Biochemist: How does a nanobody grip a mostly helical surface where hydrophobic side chains sit among lysines, a glutamine and acids? That is the problem at this site on S-adenosylmethionine decarboxylase proenzyme from Rhodobacterales.

The target is: MTQFDPQIALGQHVIADFCGADHLVDPIPAKAIFAQAAKAAGAELLEIKLHDFGDRAGFTGVALLAESHISVHTWPEHAYAAIDIFMCGDCDPMRSLDVLRAYFTPAEEKLQILSRGFVMPPVLKA

The starting nanobody is: QVKLEESGGGLVQAGGSLRLSCAASGSTDSIASAGWFRQAPGKEREFVADIIFGFDFTYYADSVKGRFTIYRDNYKNTVYLQMNSLKPEDTAVYYCNAFDDDDTKDYWGQGTQVTVSS

This is the structural model for those sequences.
């Protein structure tokens, strides 16, 4: 069996469902939370865009990072937040998830962790 | 422009306490949060604690939870880190960080050395 590392991937994508969550209406504190989530993971923050749907309907937002992105979309009427953290390089998206979990305080969560951007290992000559 | 100045570092024996201060000056009206990071020799900078202004949301790294407390004094534009039950592994340069949400920009202090002897 030739030796290569088939687990070489460019990034990790954490998809989180936060159920029974709080802080789903006001987008203003979320901006600082995104910044801290990026830094906790070792990522460089480039830009944050948040949109408040008004009338306590929740918000959606994205933090653009040199290493990719963090996004959140909230449904206060369902006590739910959809969270998406994709990072490449030496970043650890689980540190961002820890920050978001502490802020949104979900009663339950479901996680999917995907490796993305598989690169072919070097061709080995026999 | 925001300027951050840390103080309160020093040498302390294990089990002891220190309080770090981070004073902010300049255009501080849109600073939304402040916190602390640390960097031990040969290690990457790591998150320690953060406080979001407005509703006093705090978040701590697991390694310091229960021993360190972050808080602010709005009147003095100052954020503090109370460090109790210090351990040799807490030895590091501690950096203050502040996030300006108008510019989406982070500001960093120069760092203050904390050395915990066994």
């Amino acid at each position: 069996m030739t030796q290569f590392d088939p687990q070489i991937a460019l990034g990790q994508h954490v998809i989180a469902d936060f159920c029974g969550a709080d802080h789903l209406v006001d987008p203003i504190p979320a901006k600082a939370i995104f910044a801290q989530a990026a830094k906790a993971a070792g990522a460089e923050l480039l830009e944050i865009k948040l949109h408040d749907f008004g009338d306590r309907a929740g918000f959606t937002g994205v933090a653009l990072l040199a290493e990719s992105h963090i996004s959140v979309h909230t449904w206060p009427e369902h006590a739910y937040a959809a969270i998406d953290i994709f990072m490449c390089g030496d970043c650890d998206p689980m540190r961002s998830l820890d920050v978001l979990r502490a802020y949104f305080t979900p009663a339950e969560e479901k996680l999917q962790i995907l490796s993305r951007g598989f690169v072919m290992p070097p061709v080995l000559k026999a | 422009q925001v300027k951050l100045e840390e103080s309160g570092g020093g040498l302390v024996q294990a089990g002891g306490s220190l309080r770090l201060s981070c004073a902010a000056s300049g255009s501080t009206d849109s600073i939304a949060s402040a916190g602390w990071f640390r960097q031990a020799p040969g290690k990457e900078r790591e998150f320690v604690a953060d406080i979001i202004f407005g509703f006093d949301f705090t978040y701590y790294a697991d390694s310091v939870k229960g021993r360190f407390t972050i808080y602010r004094d709005n009147y003095k534009n100052t954020v503090y880190l109370q460090m109790n039950s210090l351990k040799p592994e807490d030895t590091a340069v501690y950096y203050c960080n502040a996030f300006d949400d108008d510019d989406t920009k982070d500001y960093w202090g120069q760092g203050t050395q904390v050395t915990v002897s066994s």

Structural biologist: Every structure and binding change here is computed, not measured. Numbering runs sequentially along each chain, without an antibody scheme.

Biochemist: Could T104V, in the binder's CDR3, boost binding?

Structural biologist: Yes, a boost is predicted. Like threonine, valine lies against target L45, E47 and I48. Replacing a hydroxyl with a methyl keeps the branched shape and probably suits the two hydrophobic neighbors better. This becomes the working design.

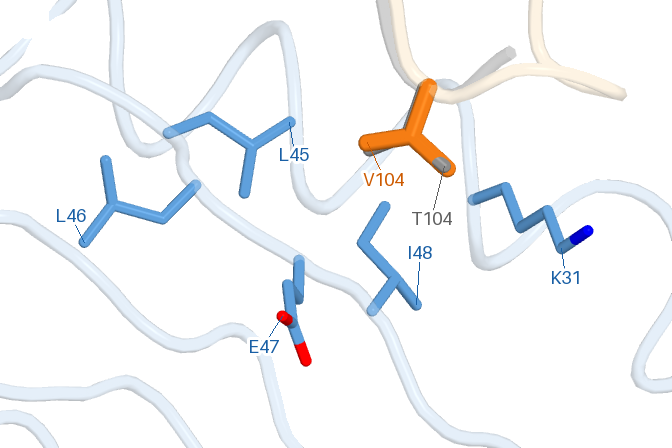
T104V beside target L45, E47 and I48, with the old side chain gray, the new one orange and target residues blue. Throughout, dashed lines are the polar contacts of just the one model drawn; the text follows the consensus of the predictions, so the two can differ.

Biochemist: Should I expect I52W/Y59N/F99Y to help?

Structural biologist: No, expect a steep decline. In the working design, CDR2's I52 touches target A32, I33 and Q36, its Y59 touches Q36, A40, D98 and V99, and CDR3's F99 covers A32, A35 and L45. The variant cannot be placed reliably, so contacts offer no explanation.

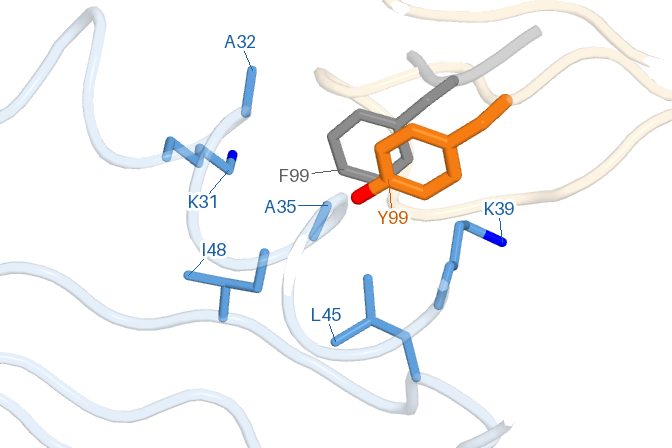
F99Y with target K31, A32, A35 and L45.

Biochemist: How does I52L/F55P/F57I, all in CDR2, fare against the working design?

Structural biologist: Worse, in the prediction. The binder shifts, and L52 trades target A32 and Q36 for P29 and Y103. Proline loses F55's hold on P29 and Y103, while I57 meets H23 instead of I33, Q36, A102 and Y103. Losing the rings may unseat the loop, but no substitution is isolated.

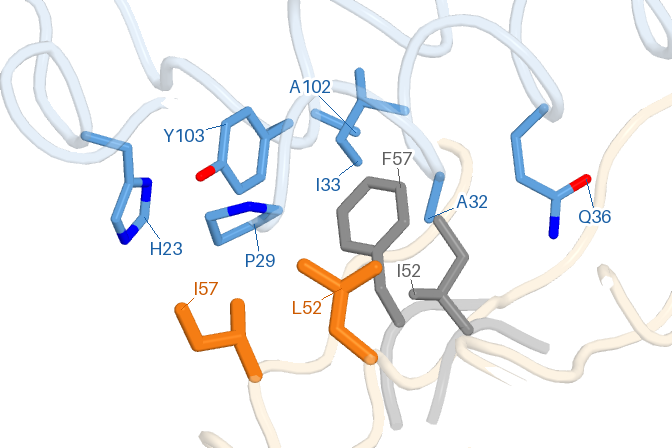
I52L and F57I with target H23, P29, I33 and Y103.

Biochemist: Say we make I52F alone. Gain, loss or no real change?

Structural biologist: A predicted loss. Phenylalanine reaches the same target residues, A32, I33 and Q36, but binder D50 loses its hydrogen bond to Q36, and F57 and Y59 lose touch with it. The larger ring seems to disturb its neighbors.

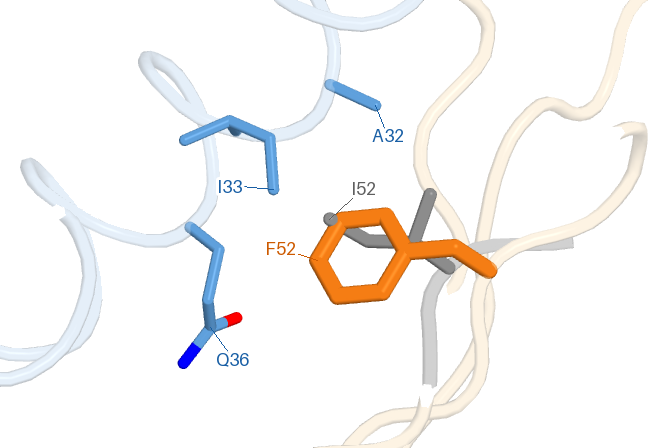
I52F with target A32, I33 and Q36.

Biochemist: Could F57Y/T58S/N97L strengthen binding?

Structural biologist: No, the model expects it to weaken. Y57 keeps target Q36 and A102 but loses I33 and Y103, while position 58 only grazes Q36 either way. In CDR3, leucine touches target K39 but cannot hydrogen-bond to it as N97 does. Either loss could matter.

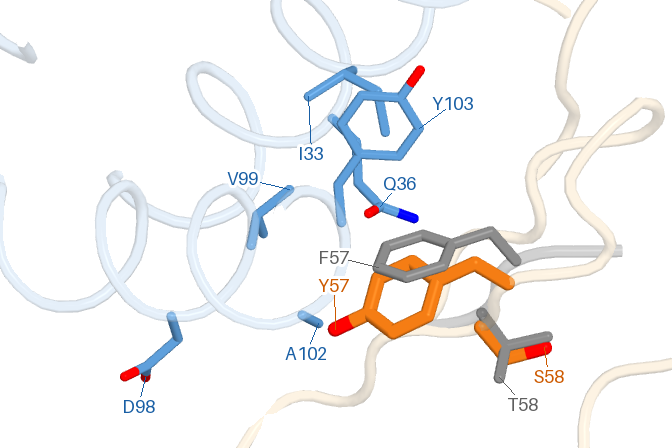
F57Y and T58S with target I33, Q36, A102 and Y103.

Biochemist: Should I expect a boost from Y59F?

Structural biologist: No, expect a large drop. The ring keeps target V99 and gains A102, but leaves Q36, A40 and D98. Binder D50 also loses its hydrogen bond. Tyrosine's hydroxyl may help position the ring among polar neighbors, though no hydrogen bond from it is evident.

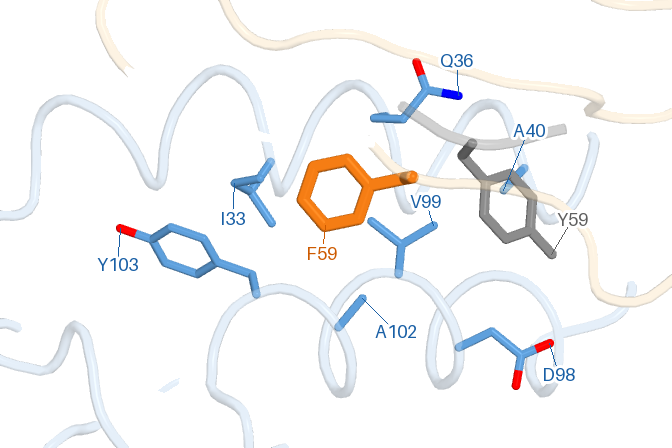
Y59F with target Q36, A40, D98, V99 and A102.

Biochemist: How does G54S/F55V/D101E compare?

Structural biologist: It is predicted to fare better. In CDR2, serine brushes target I28 and P29, where glycine has no stable contact, and V55 keeps P29 but releases Y103. In CDR3, E101 still lies against target K31, without D101's backbone hydrogen bond. These contacts do not clearly explain the gain or apportion credit. All three substitutions join the working design.

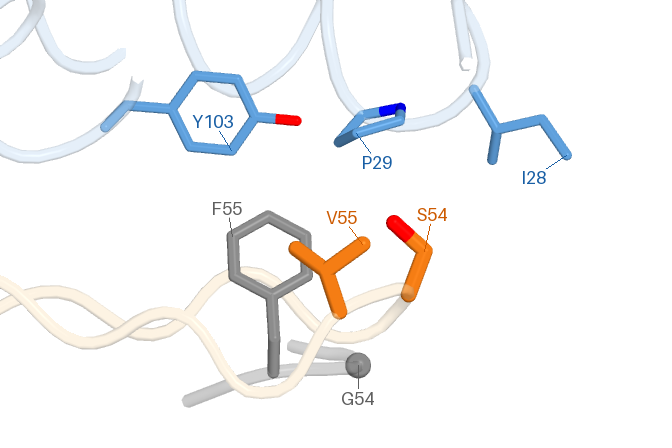
F55V and G54S with target I28, P29 and Y103.

Biochemist: Say we introduce S54F/F57T/V104M. Gain or loss?

Structural biologist: A large computed loss. Neither F54 nor T57 holds a lasting contact, so F57's packing against target I33, A102 and Y103 disappears. M104 retains only I48, giving up L45 and E47. Thinner hydrophobic coverage in both loops is a plausible cause.

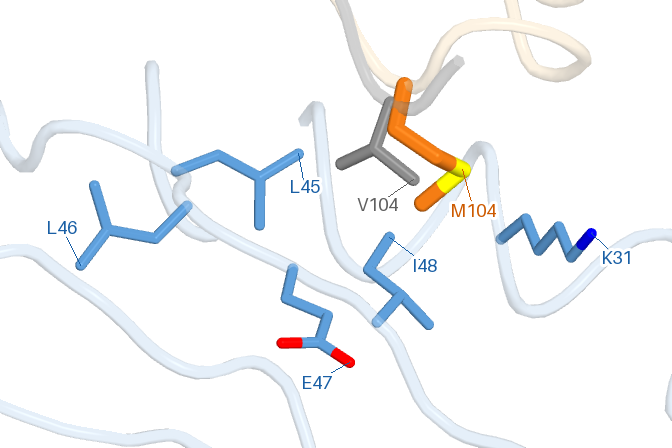
V104M with target L45, E47 and I48.

Biochemist: Could D50Y, in CDR2, improve binding?

Structural biologist: No, it is predicted to reduce binding sharply. Tyrosine still touches target Q36, but without aspartate's hydrogen bond. The binder shifts, pulling its Y59 off Q36 and its V104 off E47, which suggests too little room for a ring.

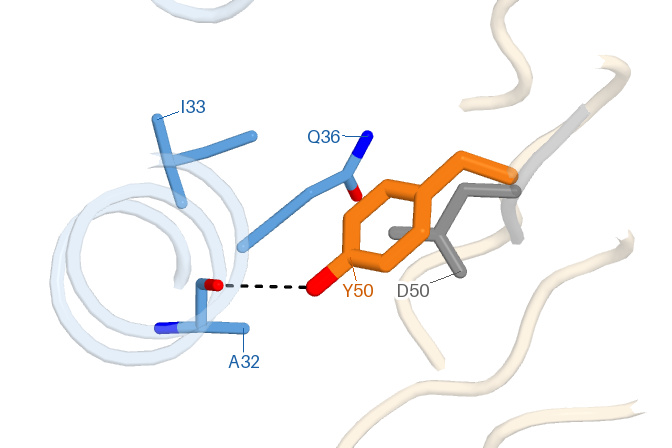
D50Y with target A32, I33 and Q36, the old binder superimposed on the new pose.

Biochemist: Should I expect F99T to help?

Structural biologist: No, expect a major decline. Threonine gains a hydrogen bond to target K39 but surrenders the ring's packing on K31, A32, A35 and L45. Small alanines leave space for a broad nonpolar face, and a polar contact apparently cannot replace it.

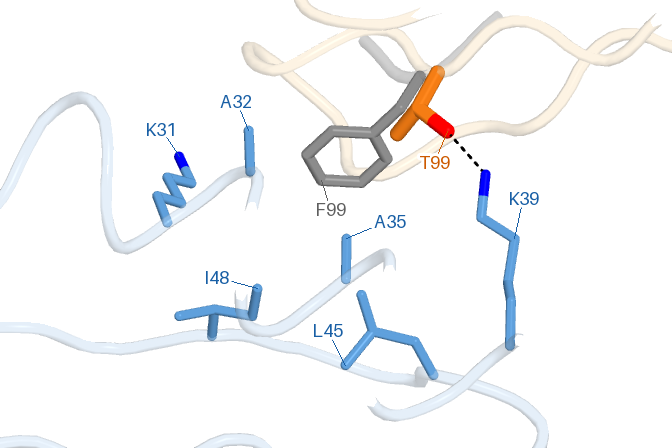
F99T with target K31, A32, A35, K39 and L45.

Biochemist: How does T58P, in CDR2, fare?

Structural biologist: Better, by prediction. Neither residue steadily contacts the target, so proline may act by restricting the backbone. Binder I52 picks up target Q36 and framework F47 picks up K39. D50 loses its hydrogen bond to Q36, so that bond seems dispensable. P58 stays in the working design.

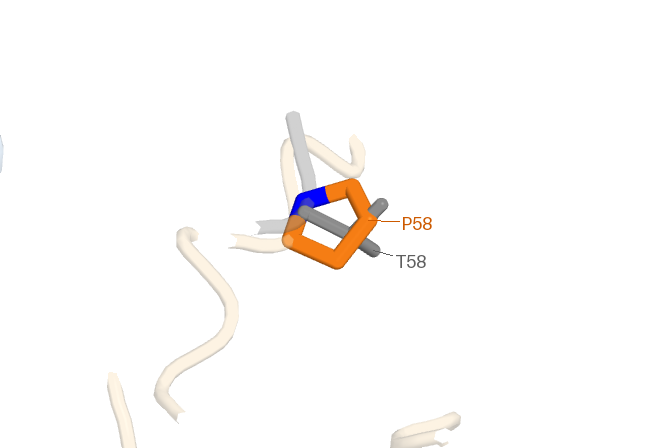
T58P, with no target residue near enough to draw.

Biochemist: Say we make D50W. Gain, loss or no change?

Structural biologist: A heavy predicted loss. Tryptophan extends from target Q36 to I33 and V99, but binder F47 loses K39 and A40. As with tyrosine, bulk here seems to cost contacts elsewhere.

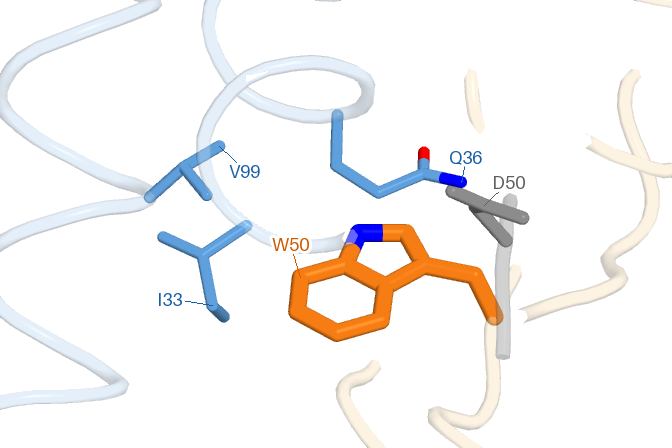
D50W with target I33, Q36 and V99.

Biochemist: Could S33F/Y59D/V104A boost binding?

Structural biologist: No, the modelled binding is much weaker. The binder adopts another pose. CDR1's S33 skims target A32 and K39, whereas F33 lands on I28 and K31. D59 forms a salt bridge with K31, abandoning Y59's patch of Q36, D98, V99 and A102, and A104 loses L45, E47 and I48. The new contacts apparently cannot compensate.

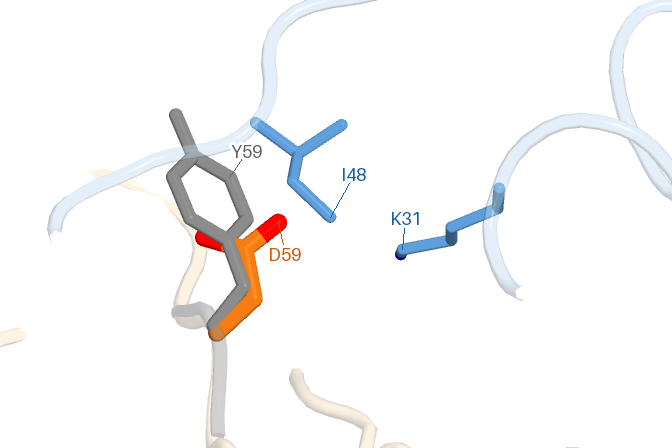
Y59D with target K31 and I48, the old binder superimposed on the new pose.

Biochemist: Should I expect a gain from S33V?

Structural biologist: No, expect a large decline. Valine presses against target A32, which serine only skims, while binder F99 loses K31 and A32. The branched side chain may crowd that ring out.

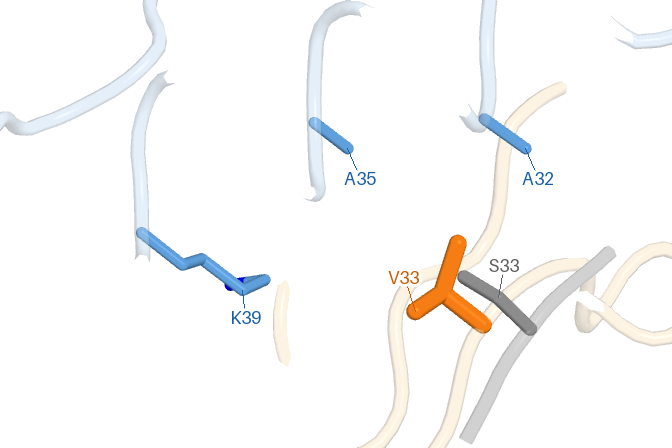
S33V with target A32, A35 and K39.

Biochemist: How does I52S compare with the working design?

Structural biologist: Far worse, in the model. Serine scarcely reaches target A32, I33 and Q36, where isoleucine packs. Binder D50 gains a hydrogen bond to Q36 and a salt bridge with K39, and F57 a backbone hydrogen bond to Q36, yet these seem not to repay the lost nonpolar packing.

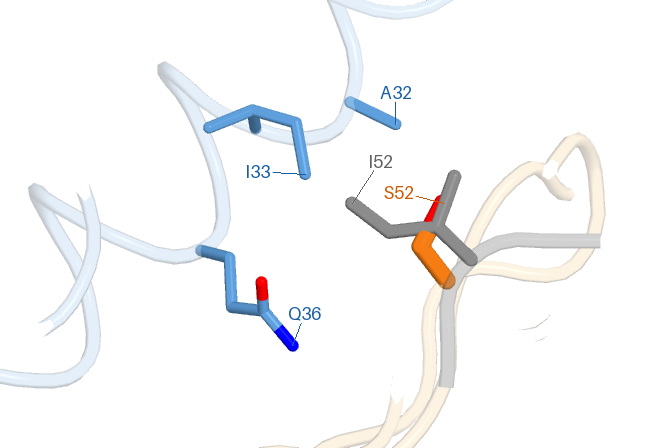
I52S with target A32, I33 and Q36.

Biochemist: Say we introduce Y59K. Gain or loss?

Structural biologist: A large predicted loss. Tyrosine spans target Q36, D98, V99 and A102. Lysine might in principle pair with D98, but the variant has no dependable pose, leaving the cause unclear.

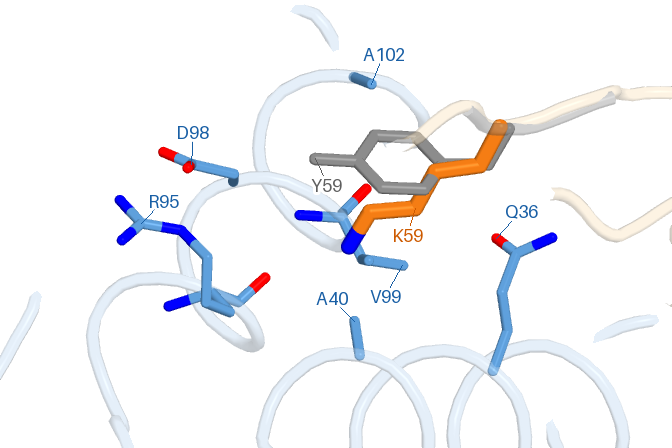
Y59K, overlaid on the earlier design's pose, with target Q36, D98, V99 and A102.

Biochemist: Which design comes out best overall?

Structural biologist: The one carrying G54S/F55V/T58P/D101E/T104V. It is predicted to bind far better than the start, with a confidently modelled interface.

Its sequence is: QVKLEESGGGLVQAGGSLRLSCAASGSTDSIASAGWFRQAPGKEREFVADIIFSVDFPYYADSVKGRFTIYRDNYKNTVYLQMNSLKPEDTAVYYCNAFDEDDVKDYWGQGTQVTVSS

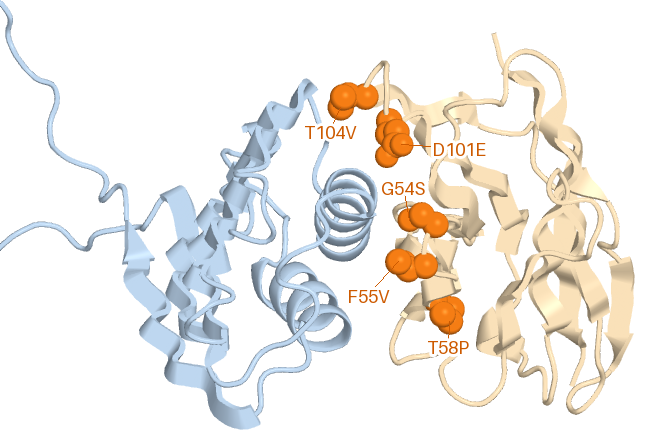
The final complex, with the target pale blue, the binder pale orange and side chains that differ from the start as orange spheres.

Biochemist: What does this target want from a binder?

Structural biologist: The predictions favor closely fitted hydrophobic packing: isoleucine at binder 52 against target A32 and I33, phenylalanine at 99 over A32, A35 and L45, and valine at 104 against L45 and I48. They favor tyrosine specifically at 59, near target D98 and V99, and proline at 58. F57 covers target I33, A102 and Y103, though it is never changed alone, and S54, V55 and E101 are supported only as a group.

Around target K39, the best design keeps binder N97's hydrogen bond, D106's salt bridge and packing from framework F37 and F47. The predictions favor small side chains at binder 33 and 50, and argue against large rings at 50 or 52, or against trading the packing at 52, 59 or 99 for polar contacts.